The surface that this 90-residue minibinder covers on ArsR2, a putative arsenical resistance operon repressor from Halobacterium salinarum, centres on a helix rich in serine and glutamine. Around it lie several arginines, a pair of strands and a small nonpolar patch. The structures and binding outcomes described here are computed predictions, and none comes from an experiment.

Target sequence: MVQDATADGVMDASDACCAPPGNVDSDAMATDLQVLSAMGNDTRYELLRRIANADDGVCVCDLEATVGVSQSAVSQALSRLYTAGLVTRRKEGSWRYYEPTETTEVLLETLDDLRGNHE

Starting binder sequence: SKEEMIKRLEKALDELMEEYPEEFKDFDKEKFVKDAMELVQLMKDDGDIFGTEENREILEMAIDNLLSFHVPLSDKIMEIVVKKIVDALI

Folding the sequences together gives this model.
């Protein structure tokens, strides 16, 4: 069966077994992978949860005190979370405080919903 | 090289300690150099360190975070210090 006469010359599903694979928005993919890779690390994930669960912004020194890793590891991890858009930072005197972004709140709520649907 | 980076960092820190003696009076240079080199290695392992503008911003934030454990700096002085240290690491 030849179907090329009804198409405007576009190669489509007639050359594939079934439907052709869908397209990917490469800009959306890069953005999403930056976020997911930032979350996909033990230290960064724990920091993110502790920041999101606090009533107010969390000071860098309090974060270091509660996570069992070096000051360098906390410093690098917070920078990674910030550049991925998962936390914001505000300054009060010489202190640096971290707060979750809306992206973090939505993502963590989604994970909680997925995990909490099974008892 | 790692040896050249350490030398540049130590020179930058010596200059900062002379320029801001009150702020750096309790500063432990050897500890900071050790922690900064660990931080650089962690970023390399994560694939983040290059001499590009994007990687510079990542490194500046990380150095700012690290400095907050080591020295009490006002926002104005912190910005100057971070840029000088990052210049030495790149």
């Amino acid at each position: 069966m030849v179907q090329d006469a009804t198409a405007d010359g576009v190669m489509d599903a007639s050359d594939a077994c079934c439907a052709p694979p869908g397209n990917v928005d490469s800009d959306a993919m890069a953005t999403d992978l930056q976020v997911l890779s930032a979350m996909g690390n033990d230290t960064r994930y724990e920091l993110l949860r502790r920041i999101a669960n606090a009533d107010d912004g969390v000071c860098v020194c309090d974060l270091e005190a509660t996570v069992g890793v070096s000051q360098s590891a906390v410093s690098q991890a917070l920078s990674r979370l910030y550049t991925a858009g998962l936390v914001t930072r505000r300054k009060e005197g010489s202190w640096r405080y971290y707060e979750p972004t809306e992206t973090t709140e939505v993502l963590l709520e989604t994970l909680d919903d997925l995990r909490g649907n099974h008892e | 090289s790692k040896e050249e980076m350490i030398k540049r960092l130590e020179k930058a820190l010596d200059e900062l300690m002379e320029e801001y003696p009150e702020e750096f009076k309790d500063f432990d240079k050897e500890k900071f150099v050790k922690d900064a080199m660990e931080l650089v290695q962690l970023m390399k392992d994560d694939g983040d360190i290059f001499g590009t503008e994007e990687n510079r911003e990542i490194l500046e934030m990380a150095i700012d975070n690290l400095l907050s454990f080591h020295v009490p700096l006002s926002d104005k002085i912190m910005e100057i210090v971070v840029k000088k240290i990052v210049d030495a690491l790149i």

The binder's second helix meets target S70 to Q76 and reaches R44 and R80. Its third helix runs from target T83, past the strands, to V60 and C61. Each mutant is made from, and compared with, the best design so far, called the incumbent.

The binder is altered by M43->S, and its predicted grip on the target is slightly tightened. In the second helix, methionine rests against target Q76, whereas serine only grazes it. The contacts do not explain the small gain, but this mutant becomes the incumbent.

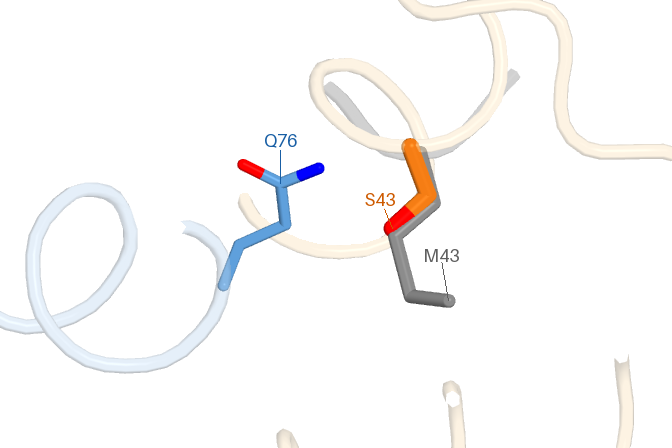
M43->S beside target Q76, with the old side chain in gray, the new one in orange and target residues in blue. Each close-up shows one of several predicted models, with close polar atoms joined by dashes; some don't hold up in repeat predictions, and the text doesn't count them.

With D64->I in place, modelled binding is weaker than for the incumbent. This third-helix aspartate forms salt bridges with target R89, K91 and R96, which isoleucine cannot do. Losing the negative charge probably outweighs new contacts between nearby binder residues and target W95. D64 stays.

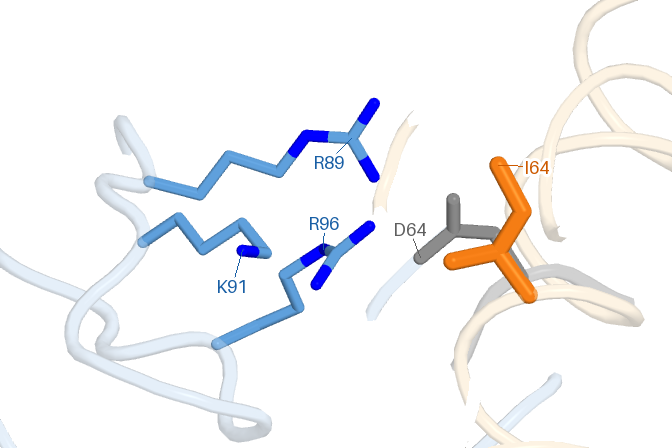
D64->I with target R89, K91 and R96.

Against the target, S43->F makes for an essentially unchanged binder in the prediction. The ring lies against target Q76 and R80, and binder L39 joins the interface, while binder I58 loses its backbone hydrogen bond to target S79. The added contact brings no net benefit, so serine remains.

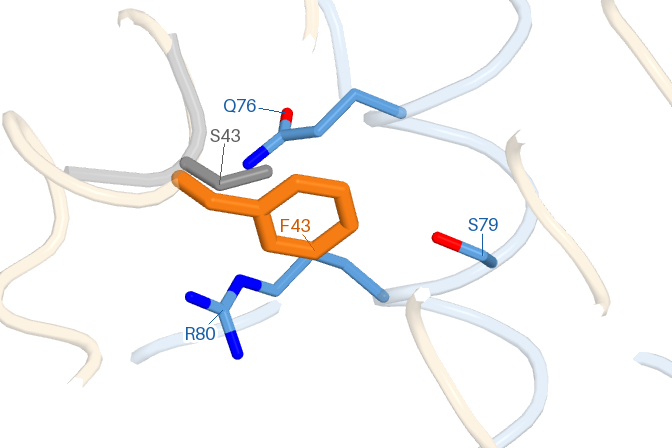
S43->F with target Q76, S79 and R80.

If D75->Y is made, binding is predicted to be poorer. This fourth-helix aspartate only brushes target K91 and G93, while tyrosine hydrogen-bonds to the backbone of K91, E92 and G93. Elsewhere, binder D48 loses its salt bridge to target R80. Removing an acid near the basic strands may be the cost, and the substitution is dropped.

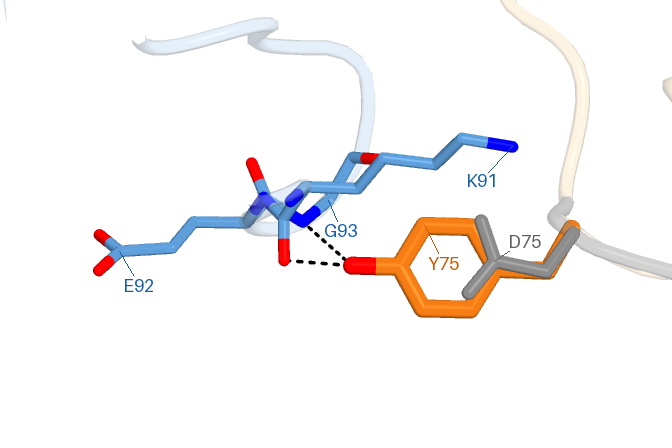
D75->Y with target K91, E92 and G93.

The substitution F69->L leaves the computed grip about as it was. Leucine keeps the third helix in touch with target V60, C61 and Q71, though no longer E64, and binder D75 gains a salt bridge to target R96. A smaller nonpolar side chain apparently serves this patch, but without an improvement F69 is retained.

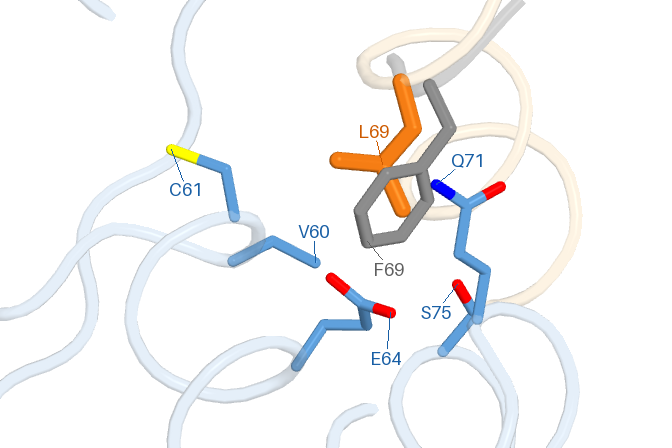
F69->L with target V60, C61, E64, Q71 and S75.

With S43->Y in place, predicted binding is about the same as for the incumbent. Tyrosine leans on target Q76 and hydrogen-bonds to S79, and binder L39 again makes contact. However, salt bridges from binder D46 to target R44 and from binder D48 to target R80 disappear. Gains and losses may cancel, and S43 stays.

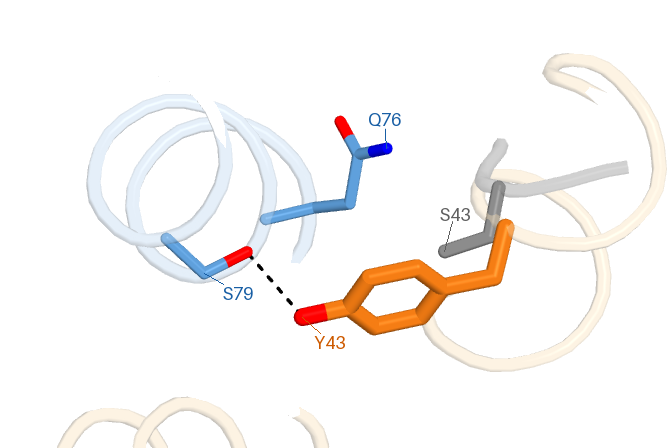
S43->Y with target Q76 and S79.

I58->E is predicted to make a better binder. Like isoleucine, glutamate at this third-helix position touches target T83 and makes a backbone hydrogen bond to S79. It also lies along S79 and R80 and forms a salt bridge with the arginine. A long acidic side chain plausibly suits this polar, positively charged spot, and the mutant becomes the incumbent.

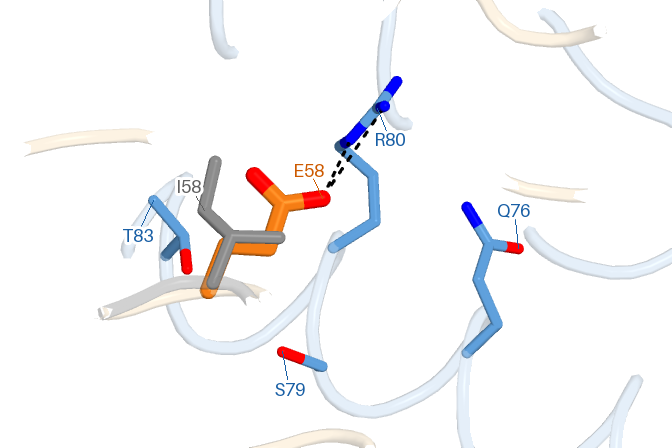
I58->E with target Q76, S79, R80 and T83.

If N65->H is made, binding is expected to be far poorer. From the third helix, asparagine hydrogen-bonds to target R89, Y98 and the backbone of S75. Histidine bonds only to S75 and sits against V60, V74, L78 and Y98, while binder D48 and E58 lose their salt bridges to target R80. The rigid, polar ring may fit badly among these largely nonpolar neighbours. N65 is kept.

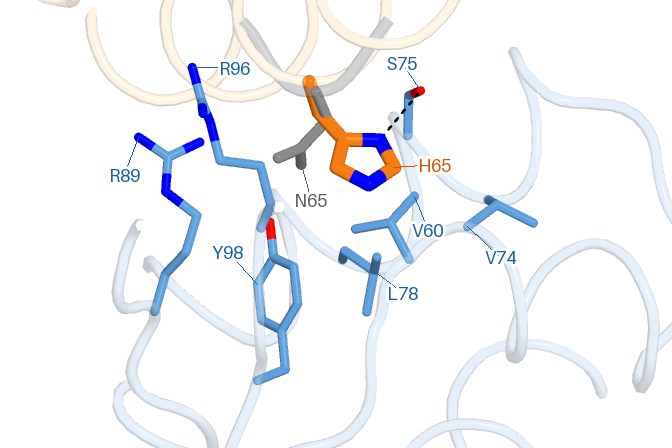
N65->H with target V60, V74, S75, L78, R89, R96 and Y98.

The binder is altered by A62->H, and its predicted grip is greatly loosened. This third-helix alanine lightly contacts target S75, Q76 and S79. The mutant cannot be placed reliably on the target, so its contacts are unknown, but there may simply be no room for a ring. The incumbent stands.

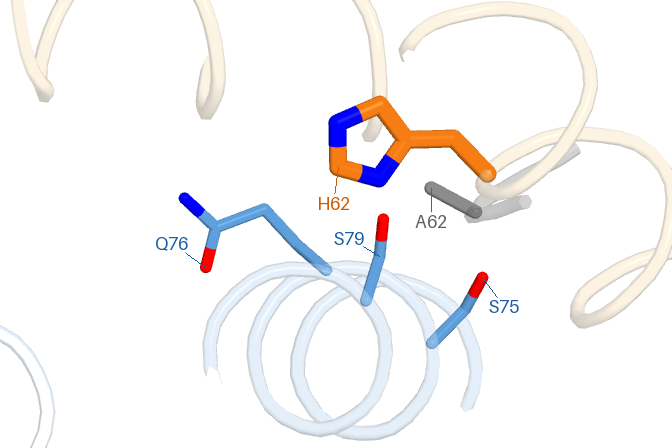
A62->H with target S75, Q76 and S79.

With N65->L in place, computed binding roughly matches the incumbent's. Leucine trades the asparagine's hydrogen bonds for close contact with target V60, S75, L78, R96 and Y98, which seems an even exchange. The salt bridges to target R80 vanish here too, so their loss alone is unlikely to explain the histidine result. Asparagine remains.

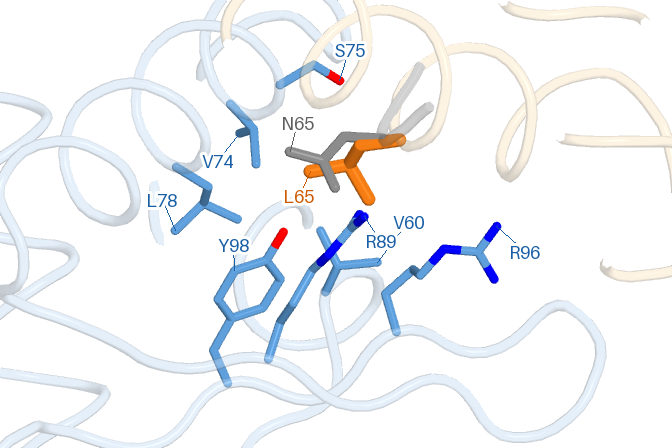
N65->L with target V60, V74, S75, L78, R89, R96 and Y98.

Against the target, S68->N makes for a slightly worse binder in the model. This third-helix serine scarcely reaches target S94 and R96, whereas asparagine meets V60, W95 and R96 and hydrogen-bonds to the R96 backbone. Binder L42 and E58 meanwhile lose some contact with the target's central helix, perhaps outweighing the local gain. S68 stays.

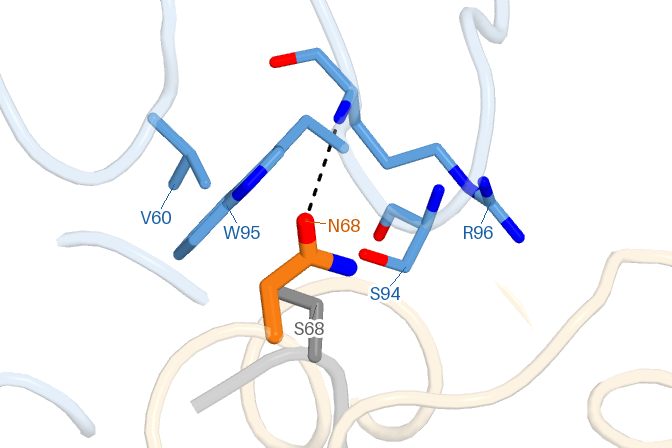
S68->N with target V60, S94, W95 and R96.

If N65->S is made, binding is expected to be comparable. Serine still touches target S75 and hydrogen-bonds to Y98, but gives up the bonds to R89 and the S75 backbone. The full asparagine network therefore appears dispensable, although the incumbent is not displaced.

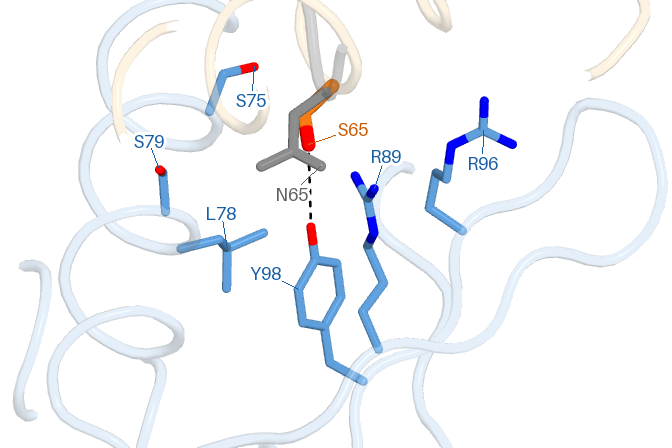
N65->S with target S75, L78, S79, R89, R96 and Y98.

The substitution D48->V slightly tightens the modelled grip. This loop aspartate forms a salt bridge with target R80, which valine hardly touches, and the bridge from binder D64 to target K91 also goes. Binder E58 may make another acid near R80 unnecessary, but the gain itself is unexplained. V48 is carried forward.

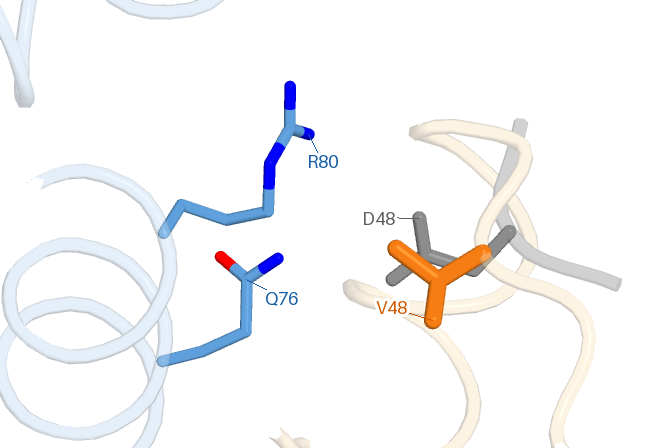
D48->V with target Q76 and R80.

With E58->G in place, predicted binding is weaker than for the incumbent. Glycine preserves the backbone hydrogen bond to target S79 but forfeits the salt bridge to R80, the hydrogen bond to T83 and all side-chain packing. New contacts from binder E57 to target Y82 apparently cannot compensate, and E58 is retained.

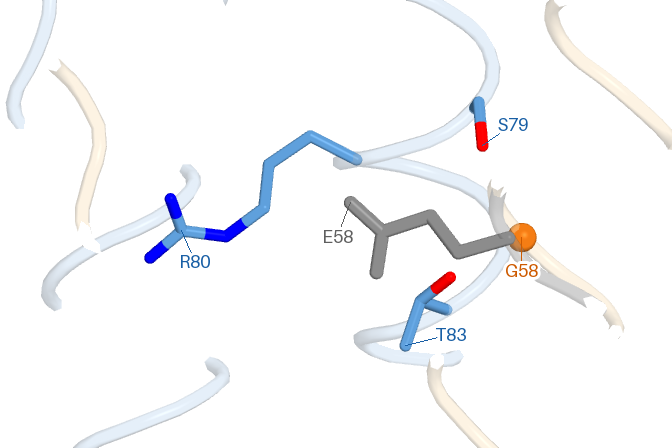
E58->G with target S79, R80 and T83.

E54->Y is predicted to make a worse binder. Early in the third helix, glutamate only skims target Q34 and T83, whereas tyrosine hydrogen-bonds to Q34 and rests on T83. Binder D46 loses its packing against target R80, and binder E58 its salt bridge there. That disturbance or the lost negative charge may contribute. E54 stays.

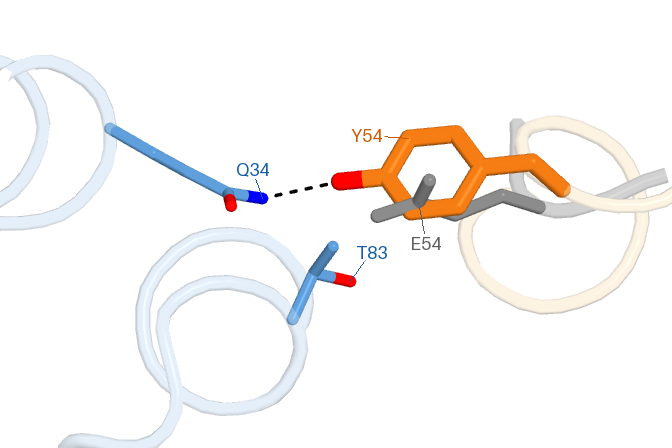
E54->Y with target Q34 and T83.

If P72->R is made, binding is expected to be much the same. The loop proline has no lasting contact with the target, while arginine reaches out to hydrogen-bond with target S94. Such a bond at the rim probably adds little, since water competes for it. Proline is kept.

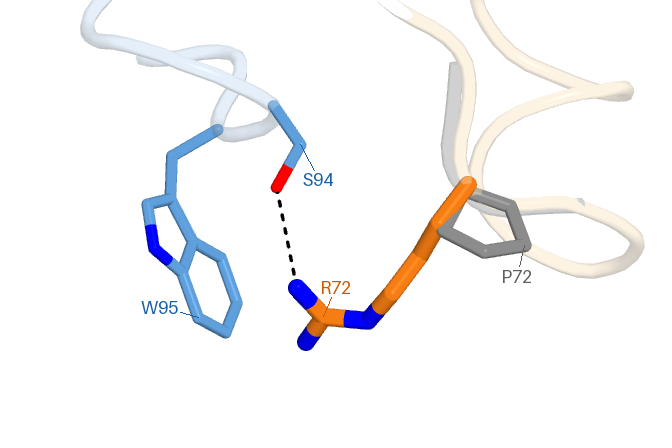
P72->R with target S94 and W95.

The binder is altered by D46->Q, and its computed grip stays about as it was. This second-helix aspartate forms salt bridges with target R44 and R80 and a hydrogen bond with Q76. Glutamine hydrogen-bonds to the same residues, which seems sufficient even though binder E58 also loses its bridge to R80. D46 remains.

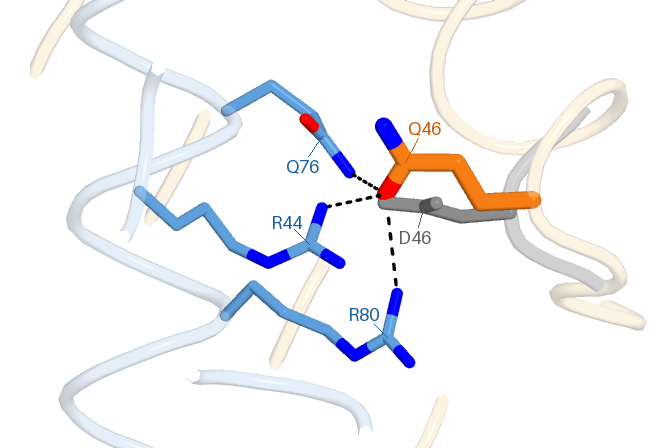
D46->Q with target R44, Q76 and R80.

With S43->A in place, modelled binding is about equal to the incumbent's. Alanine, like serine, makes only glancing contact with target Q76, and a few contacts shift elsewhere without net effect. The serine hydroxyl appears to contribute little, and the substitution is not adopted.

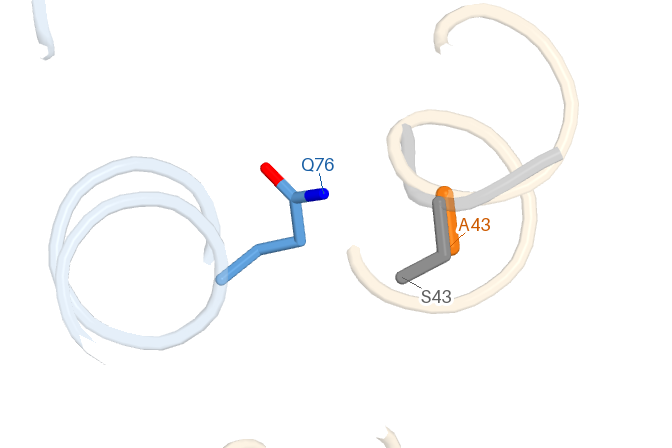
S43->A with target Q76.

The best design in the series carries M43->S, I58->E and D48->V. It ranks far above the start in predicted binding, and its interface is modelled with confidence.

Its sequence is: SKEEMIKRLEKALDELMEEYPEEFKDFDKEKFVKDAMELVQLSKDDGVIFGTEENREELEMAIDNLLSFHVPLSDKIMEIVVKKIVDALI

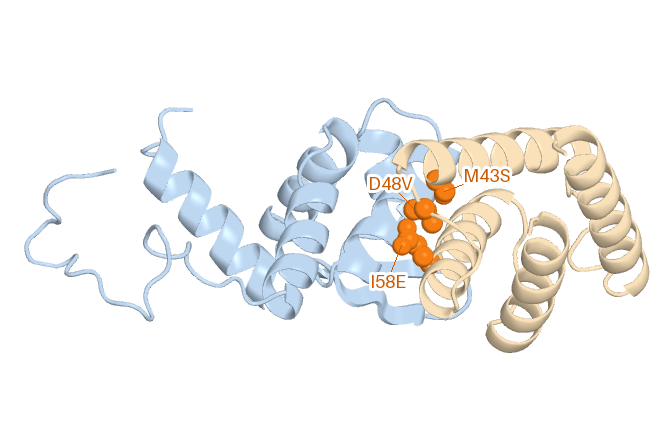
The whole final complex, with the target in pale blue, the binder in pale orange and the side chains that differ from the start as orange spheres.

The predictions favor a binder that lays two helices over the target's central helix and offers acidic or polar groups to the surrounding arginines. Binder E58, facing target R80 and T83, does better than isoleucine or glycine, and binder D64, facing target R89 and R96, does better than isoleucine. Position 46 accepts an acid or an amide. Binder K31, D35, E38, L42, M61 and L66 also carry the modelled interface, although no mutant tests them.

Some binder positions allow a choice. Phenylalanine or leucine at 69 covers target V60 and C61, and asparagine, serine or leucine serves at 65. Serine, alanine and aromatic residues do about equally well at 43, while valine is slightly preferred to aspartate at 48 with E58 present.

Above all, the predictions disfavor histidine at binder positions 62 and 65, and 62 probably needs to stay small. They also disfavor tyrosine in place of binder E54 or D75 and, mildly, asparagine at 68. Each of these last substitutions adds local contacts yet lowers predicted binding, so a new contact is best weighed against the charge and fit that it disturbs.